Engineer: What surface does the binder cover?

Analyst: Several helices and a glycine-rich loop of a DUF86 domain-containing protein from Methanomicrobiales. All structures and binding outcomes here are computed from modelled interfaces, not measured.

Engineer: The target sequence is: MNQTDALDLLIQTDTYLQESKEWLLHSYQICSGIGKKSAYSIEEMDAFEALSSRFARSSDILIQQMFRTIGVVELEPGGSVLDRINRAEKMGYIESAHDVRTIREIRNTIVHEYQHSEIIQLFHDLLDTTPILLESIESTHAYIARYQEK

The starting 84-residue minibinder is: QTLPERVIERYVSPGYSLEELVRMGFGADVLEFISPADRPKIDALIERARSAGTYQEALAAFQDLANLYGELDALVLMRRALRQ

The predicted pose of the binder on its target:
């Protein structure tokens, strides 16, 4: 992939990421208003299911697509997901690699595990962690502004 | 349908079909995103999935690939390899 194609992909990826962030923020505001409970109504469950889906989508675009694409633009392609997360911290477009690994663990729980007895804890974890994901999306967006001129 | 084909059909990310992942740029030459140093390990994991005798063995190989390189890239890498 040449540099022009990589820059085009970066900008397109950021467009998808910003669109996903708006939906994530909307669900977070609703669920933050509900708060942490030991049991939720059907309507409250629906709100948290939407939050979980939007969390997983935004984390996938950020971690699996955006971090990889920044690496290509910066001539550091490849490596594992953990290498990409560590690089994102090193280059300063996320604050904490540990926090992003936690985001990935929650994403994996959403996609691969559904157990009724654990879903309440997942919703509490989403309330605690979604602000970190939103900030990571915004800091990455601010970082790539350096590639949007010319 | 082969065992690894059945495994990757199971892994649709929230809000995405496999076709959508391809359109989002995971249909680009994924090898351009992968260092030459990583290719032998990726190839070995793909071959482990292809040669698996059970669904559980194919799934474990795919999960190892996804844990290392990301689930979305793992889906594209496996799909591409299976089309050959």
């Amino acid at each position: 992939m040449n540099q022009t194609d990589a820059l085009d992909l970066l900008i397109q990826t950021d467009t998808y990421l910003q669109e996903s962030k708006e939906w994530l923020l909307h669900s977070y505001q609703i669920c933050s208003g509900i708060g942490k409970k030991s049991a939720y109504s059907i309507e409250e469950m629906d709100a948290f299911e939407a939050l979980s889906s939007r969390f997983a989508r935004s984390s996938d675009i950020l971690i699996q697509q955006m971090f990889r694409t920044i690496g290509v633009v910066e001539l550091e392609p490849g490596g594992s997901v953990l290498d990409r997360i560590n690089r994102a911290e090193k280059m300063g477009y996320i604050e904490s690699a540990h926090d992003v690994r936690t985001i990935r663990e929650i994403r994996n729980t959403i996609v691969h595990e559904y157990q009724h007895s654990e879903i309440i804890q997942l919703f509490h974890d989403l309330l605690d962690t979604t602000p970190i994901l939103l900030e990571s999306i915004e800091s990455t967006h601010a970082y790539i502004a350096r590639y949007q001129e010319k | 349908q082969t065992l690894p084909e059945r495994v990757i059909e199971r892994y649709v990310s929230p809000g995405y079909s496999l076709e959508e992942l391809v359109r989002m740029g995971f249909g680009a030459d994924v090898l351009e995103f992968i260092s030459p140093a990583d290719r032998p390990k990726i190839d070995a994991l793909i071959e482990r999935a292809r040669s698996a005798g059970t669904y559980q063995e194919a799934l474990a190989a795919f999960q190892d690939l996804a844990n290392l390189y990301g689930e979305l890239d793992a889906l594209v890498l496996m799909r591409r390899a299976l089309r050959q």

Each mutant is compared with the parent sequence, the best design so far. Is tryptophan in place of binder Ser35, with proline in place of Leu72, deleterious to binding?

Analyst: No, the pair is predicted to be advantageous. Loop residue Ser35 only grazes target Pro77 and Gly78, whereas tryptophan lies against Gly78, Gly79 and Asp83, where exposed backbone plausibly suits a flat ring. In helix 5, Pro72 still touches target Gln64 but gives up a backbone hydrogen bond to it and contact with Asp60. Both swaps carry forward, their contributions unseparated.

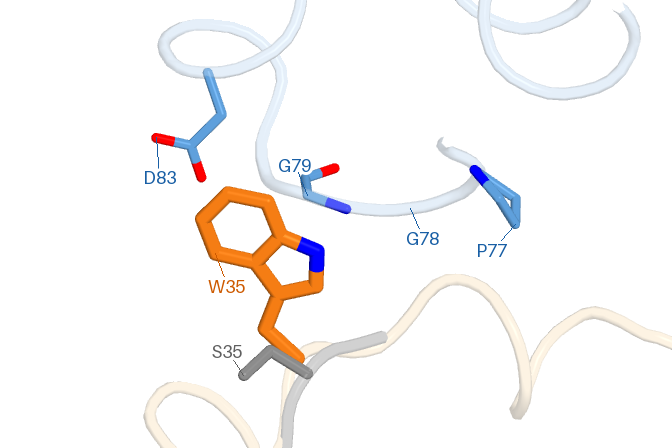
Tryptophan in place of Ser35 near target Gly78, Gly79 and Asp83, with the old side chain gray, the new orange and target residues blue. Throughout, dashed lines are the polar contacts of just the one model drawn; only those that persist from model to model count as bonds in the text.

Engineer: Better, worse or tie: aspartate in place of Asn67, with alanine in place of Pro72?

Analyst: Far worse, by prediction. Position 67, in helix 4, keeps its backbone hydrogen bond to target Arg104, but alanine hardly reaches target Gln64. Losing proline's contact and rigidity may matter.

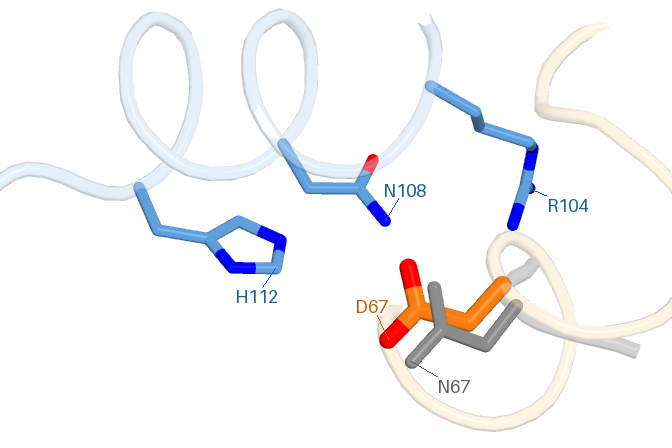
Aspartate in place of Asn67, with target Arg104, Asn108 and His112.

Engineer: Does glutamate in place of Ala28, with aspartate in place of Glu32, reduce affinity?

Analyst: Yes, predicted affinity drops sharply. Neither loop position holds a steady contact before or after, so the cause is unclear. The binder shifts, and its Phe33 leaves target Arg68, Val72 and Pro77.

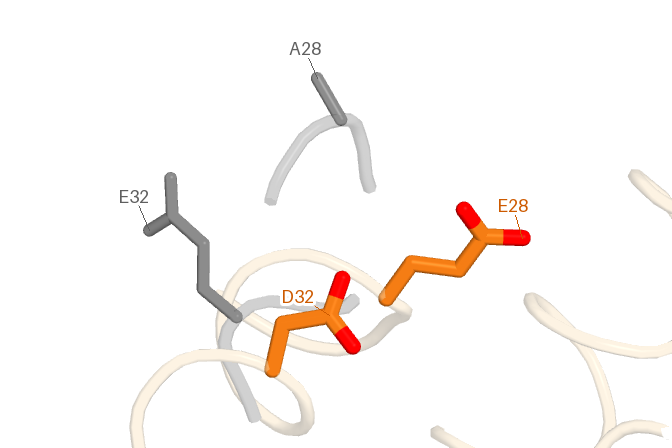
Glutamate in place of Ala28 and aspartate in place of Glu32.

Engineer: Which binds more tightly, the parent sequence or a mutant with aspartate in place of Phe33 and phenylalanine in place of Tyr69?

Analyst: The parent, by a wide predicted margin. Its Phe33 nestles against target Arg68, Val72 and Pro77; small, charged aspartate finds no lasting partner, and the binder moves. In helix 4, Phe69 still meets target Ser80.

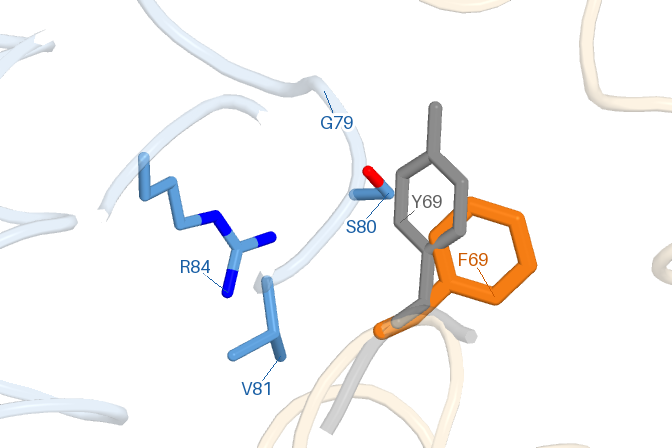
Phenylalanine in place of Tyr69, with target Gly79, Ser80 and Arg84.

Engineer: Would one anticipate weaker binding with serine in place of Glu71?

Analyst: Yes, much weaker binding is expected, and the mutant cannot be placed reliably. Glu71, in helix 5, forms a salt bridge with target Arg107 that short, neutral serine cannot supply.

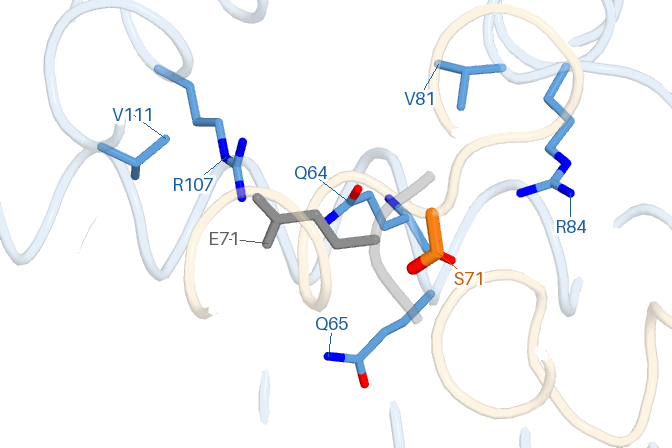
Serine in place of Glu71, with target Gln64 and Arg107.

Engineer: Up, down or flat: binding with valine in place of Tyr11 and isoleucine in place of Leu68?

Analyst: Far down in the prediction, with no dependable placement. Tyr11, in helix 1, only brushes target His112, while Leu68 makes a backbone hydrogen bond with target Val81. Isoleucine's branching near the backbone might disturb that, though either swap could be responsible.

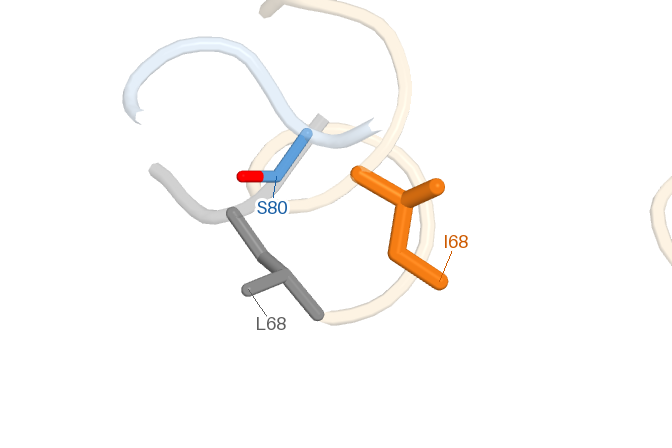
Isoleucine in place of Leu68, with target Ser80.

Engineer: Is tyrosine in place of Phe26 deleterious?

Analyst: Yes, it is predicted to be. This loop ring keeps target Arg68 but loses Gln65, and binder Phe33 and Trp35 lose contacts too. The added hydroxyl may fit poorly.

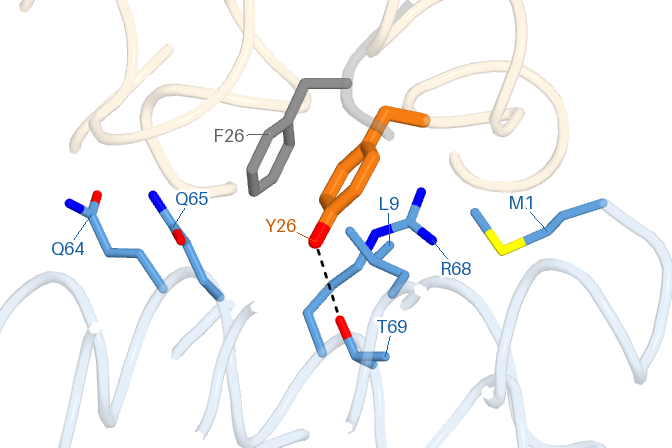
Tyrosine in place of Phe26, with target Gln65 and Arg68.

Engineer: How would you tag alanine in place of Gly15, with aspartate in place of Glu71: better, worse or tie?

Analyst: Much worse, as modelled. Loop residue Ala15 gains contact with target Ser53, and Asp71 retains the bridge to target Arg107, but the binder shifts and its Phe33 loses contacts. Perhaps the shorter acid pulls it out of position.

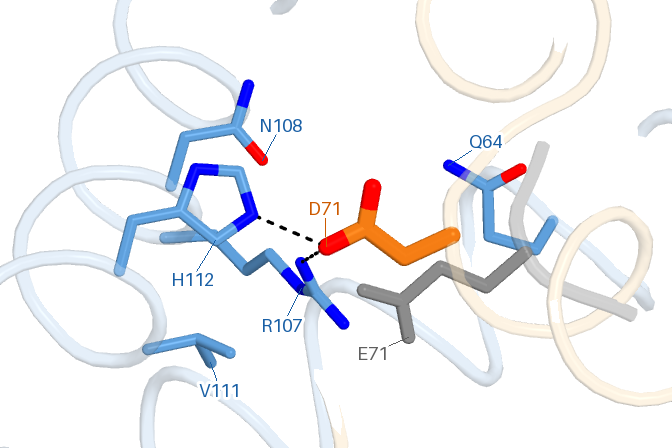
Aspartate in place of Glu71, with target Arg107 and His112.

Engineer: Does proline in place of Leu18 reduce affinity?

Analyst: No, it raises predicted affinity and joins the parent sequence. Neither residue steadily touches the target, so contacts don't explain this. Proline may stabilize the start of helix 2.

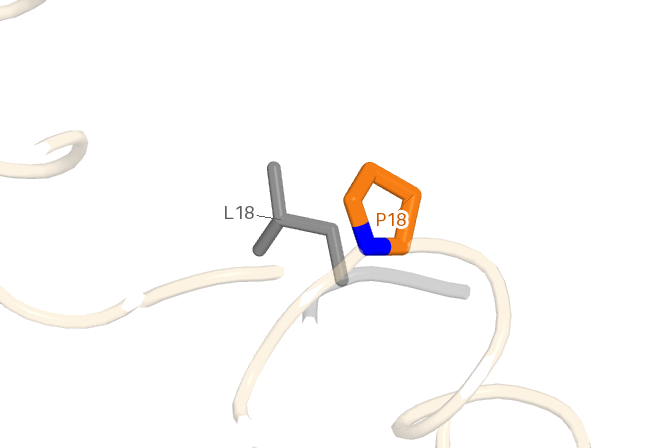
Proline in place of Leu18.

Engineer: Compare proline in place of Gly70 with the parent sequence: which binds more tightly?

Analyst: The parent is strongly favored in the prediction; the mutant has no convincing bound arrangement. Gly70 skims target Gln64 and Val81 from the turn between helices 4 and 5, which may need backbone angles proline cannot adopt.

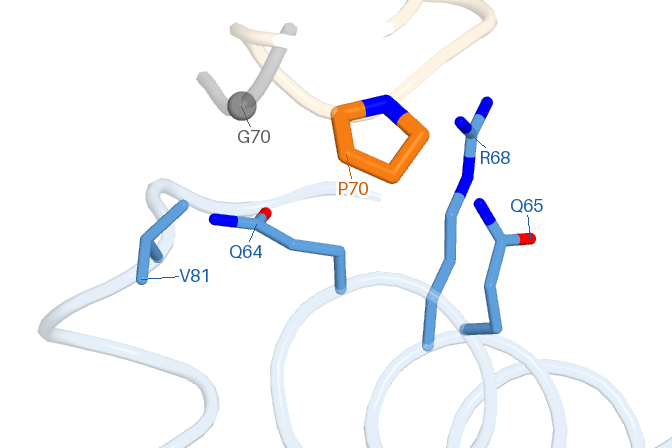
Proline in place of Gly70, with target Gln64 and Val81.

Engineer: Should glutamate in place of Phe26, with leucine in place of Glu32, bind less well?

Analyst: Yes, far weaker binding is expected. Glutamate loses the ring's contacts with target Gln65 and Arg68, leucine holds nothing, and the binder shifts. Charge seems a poor substitute for an aromatic face, even near arginine.

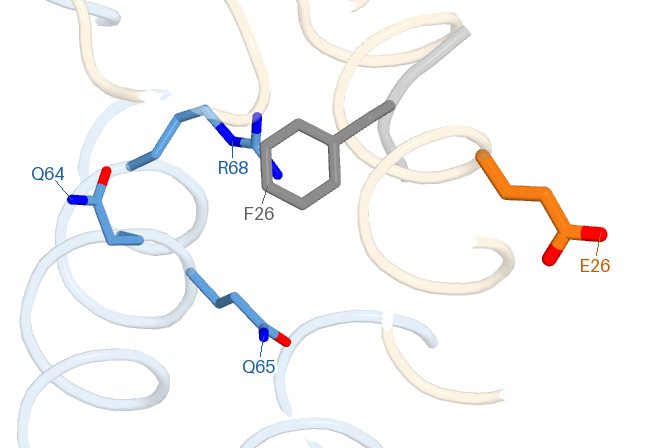
Glutamate in place of Phe26, with target Gln64, Gln65 and Arg68.

Engineer: Is binding up, down or flat with phenylalanine in place of Gln63?

Analyst: Steeply down, as computed. This helix 4 position goes from grazing target His112 to resting against it, while binder Asp29 loses its hydrogen bond to target Met1. Those changes hardly explain so large a drop.

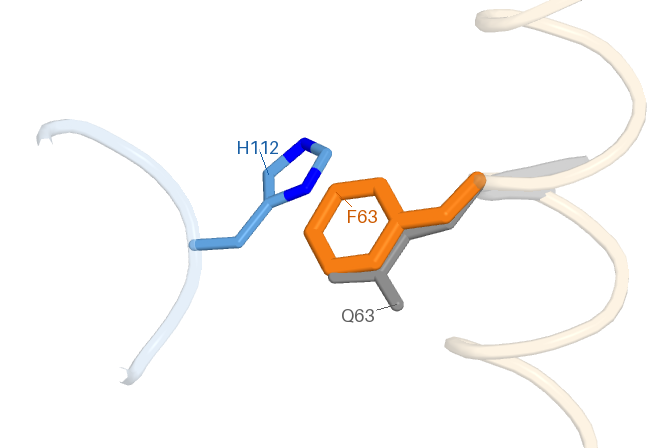
Phenylalanine in place of Gln63, with target His112.

Engineer: Is glutamate in place of Arg23 deleterious?

Analyst: Yes, severely so in the prediction. From helix 2, arginine lightly touches target Leu9, Gln12 and Tyr16. Glutamate loses those contacts and the binder moves, possibly because of the reversed charge.

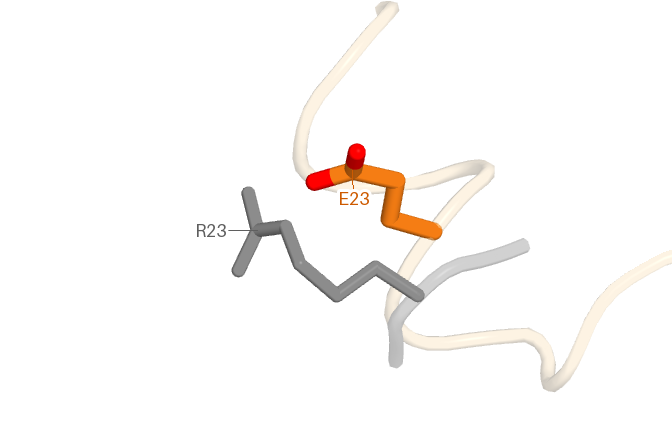
Glutamate in place of Arg23.

Engineer: Better, worse or tie for aspartate in place of Gly25?

Analyst: Predicted to be far worse, with no trustworthy placement. This loop glycine's backbone hydrogen-bonds to target Arg68, and a side chain may crowd or reshape the turn.

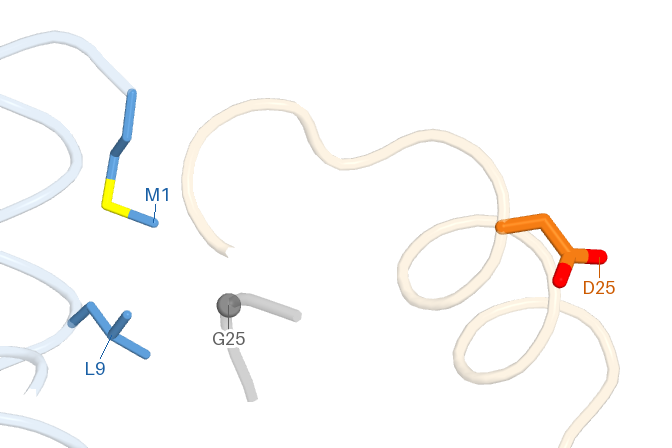
Aspartate in place of Gly25, with target Met1 and Leu9.

Engineer: Does asparagine in place of Tyr69 reduce affinity?

Analyst: Yes, computed affinity falls greatly, and the bound position becomes uncertain. Tyrosine covers target Gly79 and Ser80, a stretch that small, polar asparagine probably cannot span.

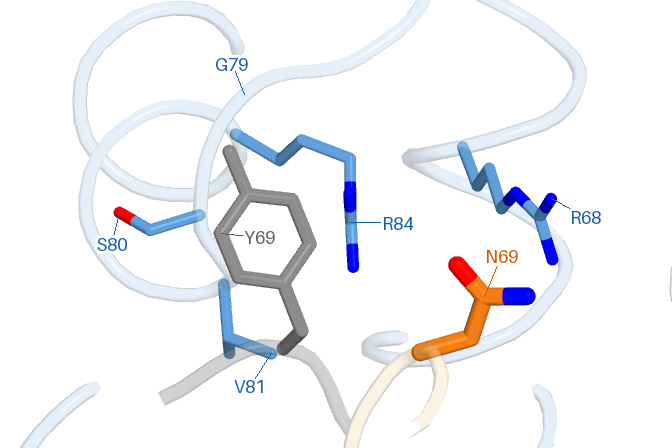
Asparagine in place of Tyr69, with target Gly79 and Ser80.

Engineer: Which binds more tightly, the mutant with aspartate in place of Trp35 or the parent sequence?

Analyst: The parent, by a large computed margin. Tryptophan's coverage of target Gly78, Gly79 and Asp83 shrinks to a glancing touch on Gly79. The new acid may also repel target Asp83.

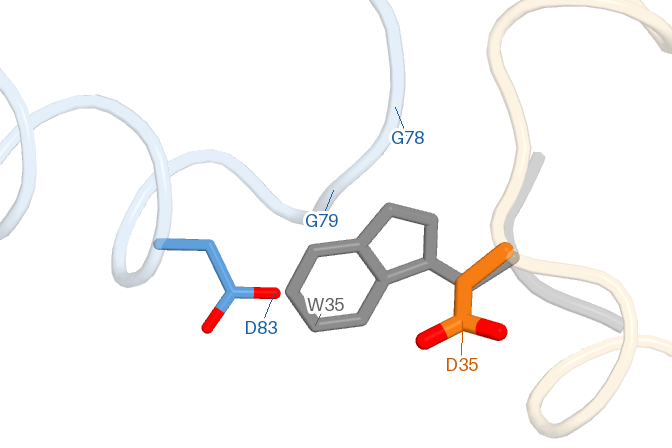
Aspartate in place of Trp35, with target Gly78, Gly79 and Asp83.

Engineer: Would one anticipate weaker binding with aspartate in place of Asn67 and phenylalanine in place of Tyr69?

Analyst: No, comparable binding is expected, and the parent sequence stays. Asp67 keeps the backbone bond to target Arg104 and trades a side-chain bond there for one to Asn108. Phe69 still covers target Gly79 and Ser80, suggesting the hydroxyl is dispensable. This points to Ala72 and Asp33 as the likelier culprits when these swaps appeared earlier.

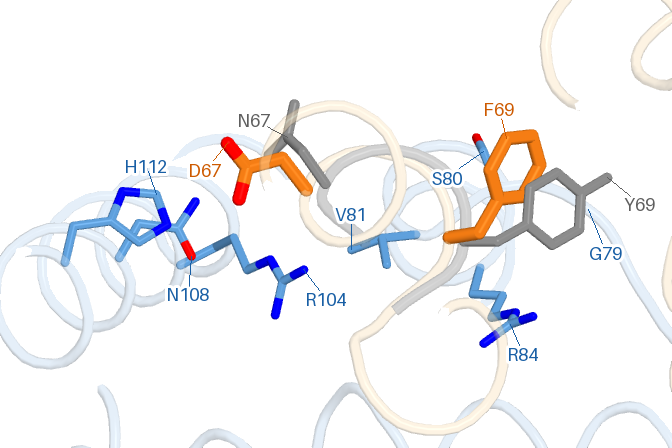
Aspartate in place of Asn67 and phenylalanine in place of Tyr69, with target Gly79, Ser80, Arg104 and Asn108.

Engineer: Up, down or flat: phenylalanine in place of Trp35, with alanine in place of Pro72?

Analyst: Predicted binding is far down. The smaller ring keeps target Gly78 and gains Arg84 but leaves Gly79 and Asp83. Alanine scarcely meets target Gln64 and Gln65, and the binder shifts. Either swap could account for it.

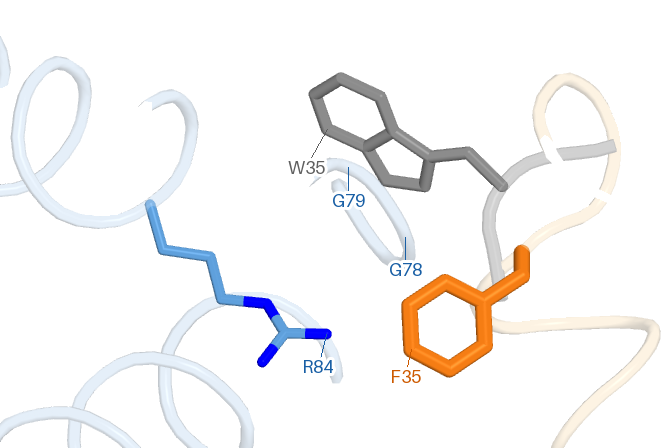
Phenylalanine in place of Trp35, with target Gly78, Gly79 and Arg84.

Engineer: Which design is best overall?

Analyst: The one with proline in place of Leu18, tryptophan in place of Ser35 and proline in place of Leu72. It is predicted to bind far better than the start, with a confidently modelled interface.

Its sequence is: QTLPERVIERYVSPGYSPEELVRMGFGADVLEFIWPADRPKIDALIERARSAGTYQEALAAFQDLANLYGEPDALVLMRRALRQ

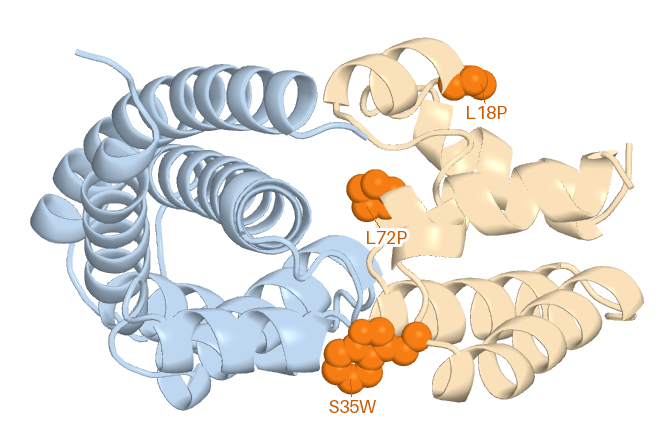
The final complex, with the target pale blue, the binder pale orange and the changed side chains as orange spheres.

Engineer: What does this target want from a binder?

Analyst: The predictions favor aromatic rings on and around its glycine-rich loop: binder Phe33 against target Arg68, Val72 and Pro77, binder Trp35 over target Gly78, Gly79 and Asp83, and tyrosine or probably phenylalanine at 69 over target Gly79 and Ser80. Binder Phe26 suits target Gln65 and Arg68.

The favored design also pairs acids with target arginines, Glu71 with Arg107 and Asp73 with Arg68 and Arg84, though position 73 is never varied. Its Gly25, Asn67 and Leu68 make backbone hydrogen bonds to target Arg68, Arg104 and Val81, respectively.

The predictions support keeping the binder's glycines at 25 and 70, prolines at 18 and 72, Arg23 and Gln63. They argue against replacing interface rings with acidic or small polar residues, adding a hydroxyl at 26, shortening Glu71, or assuming that a position with little target contact is free to change.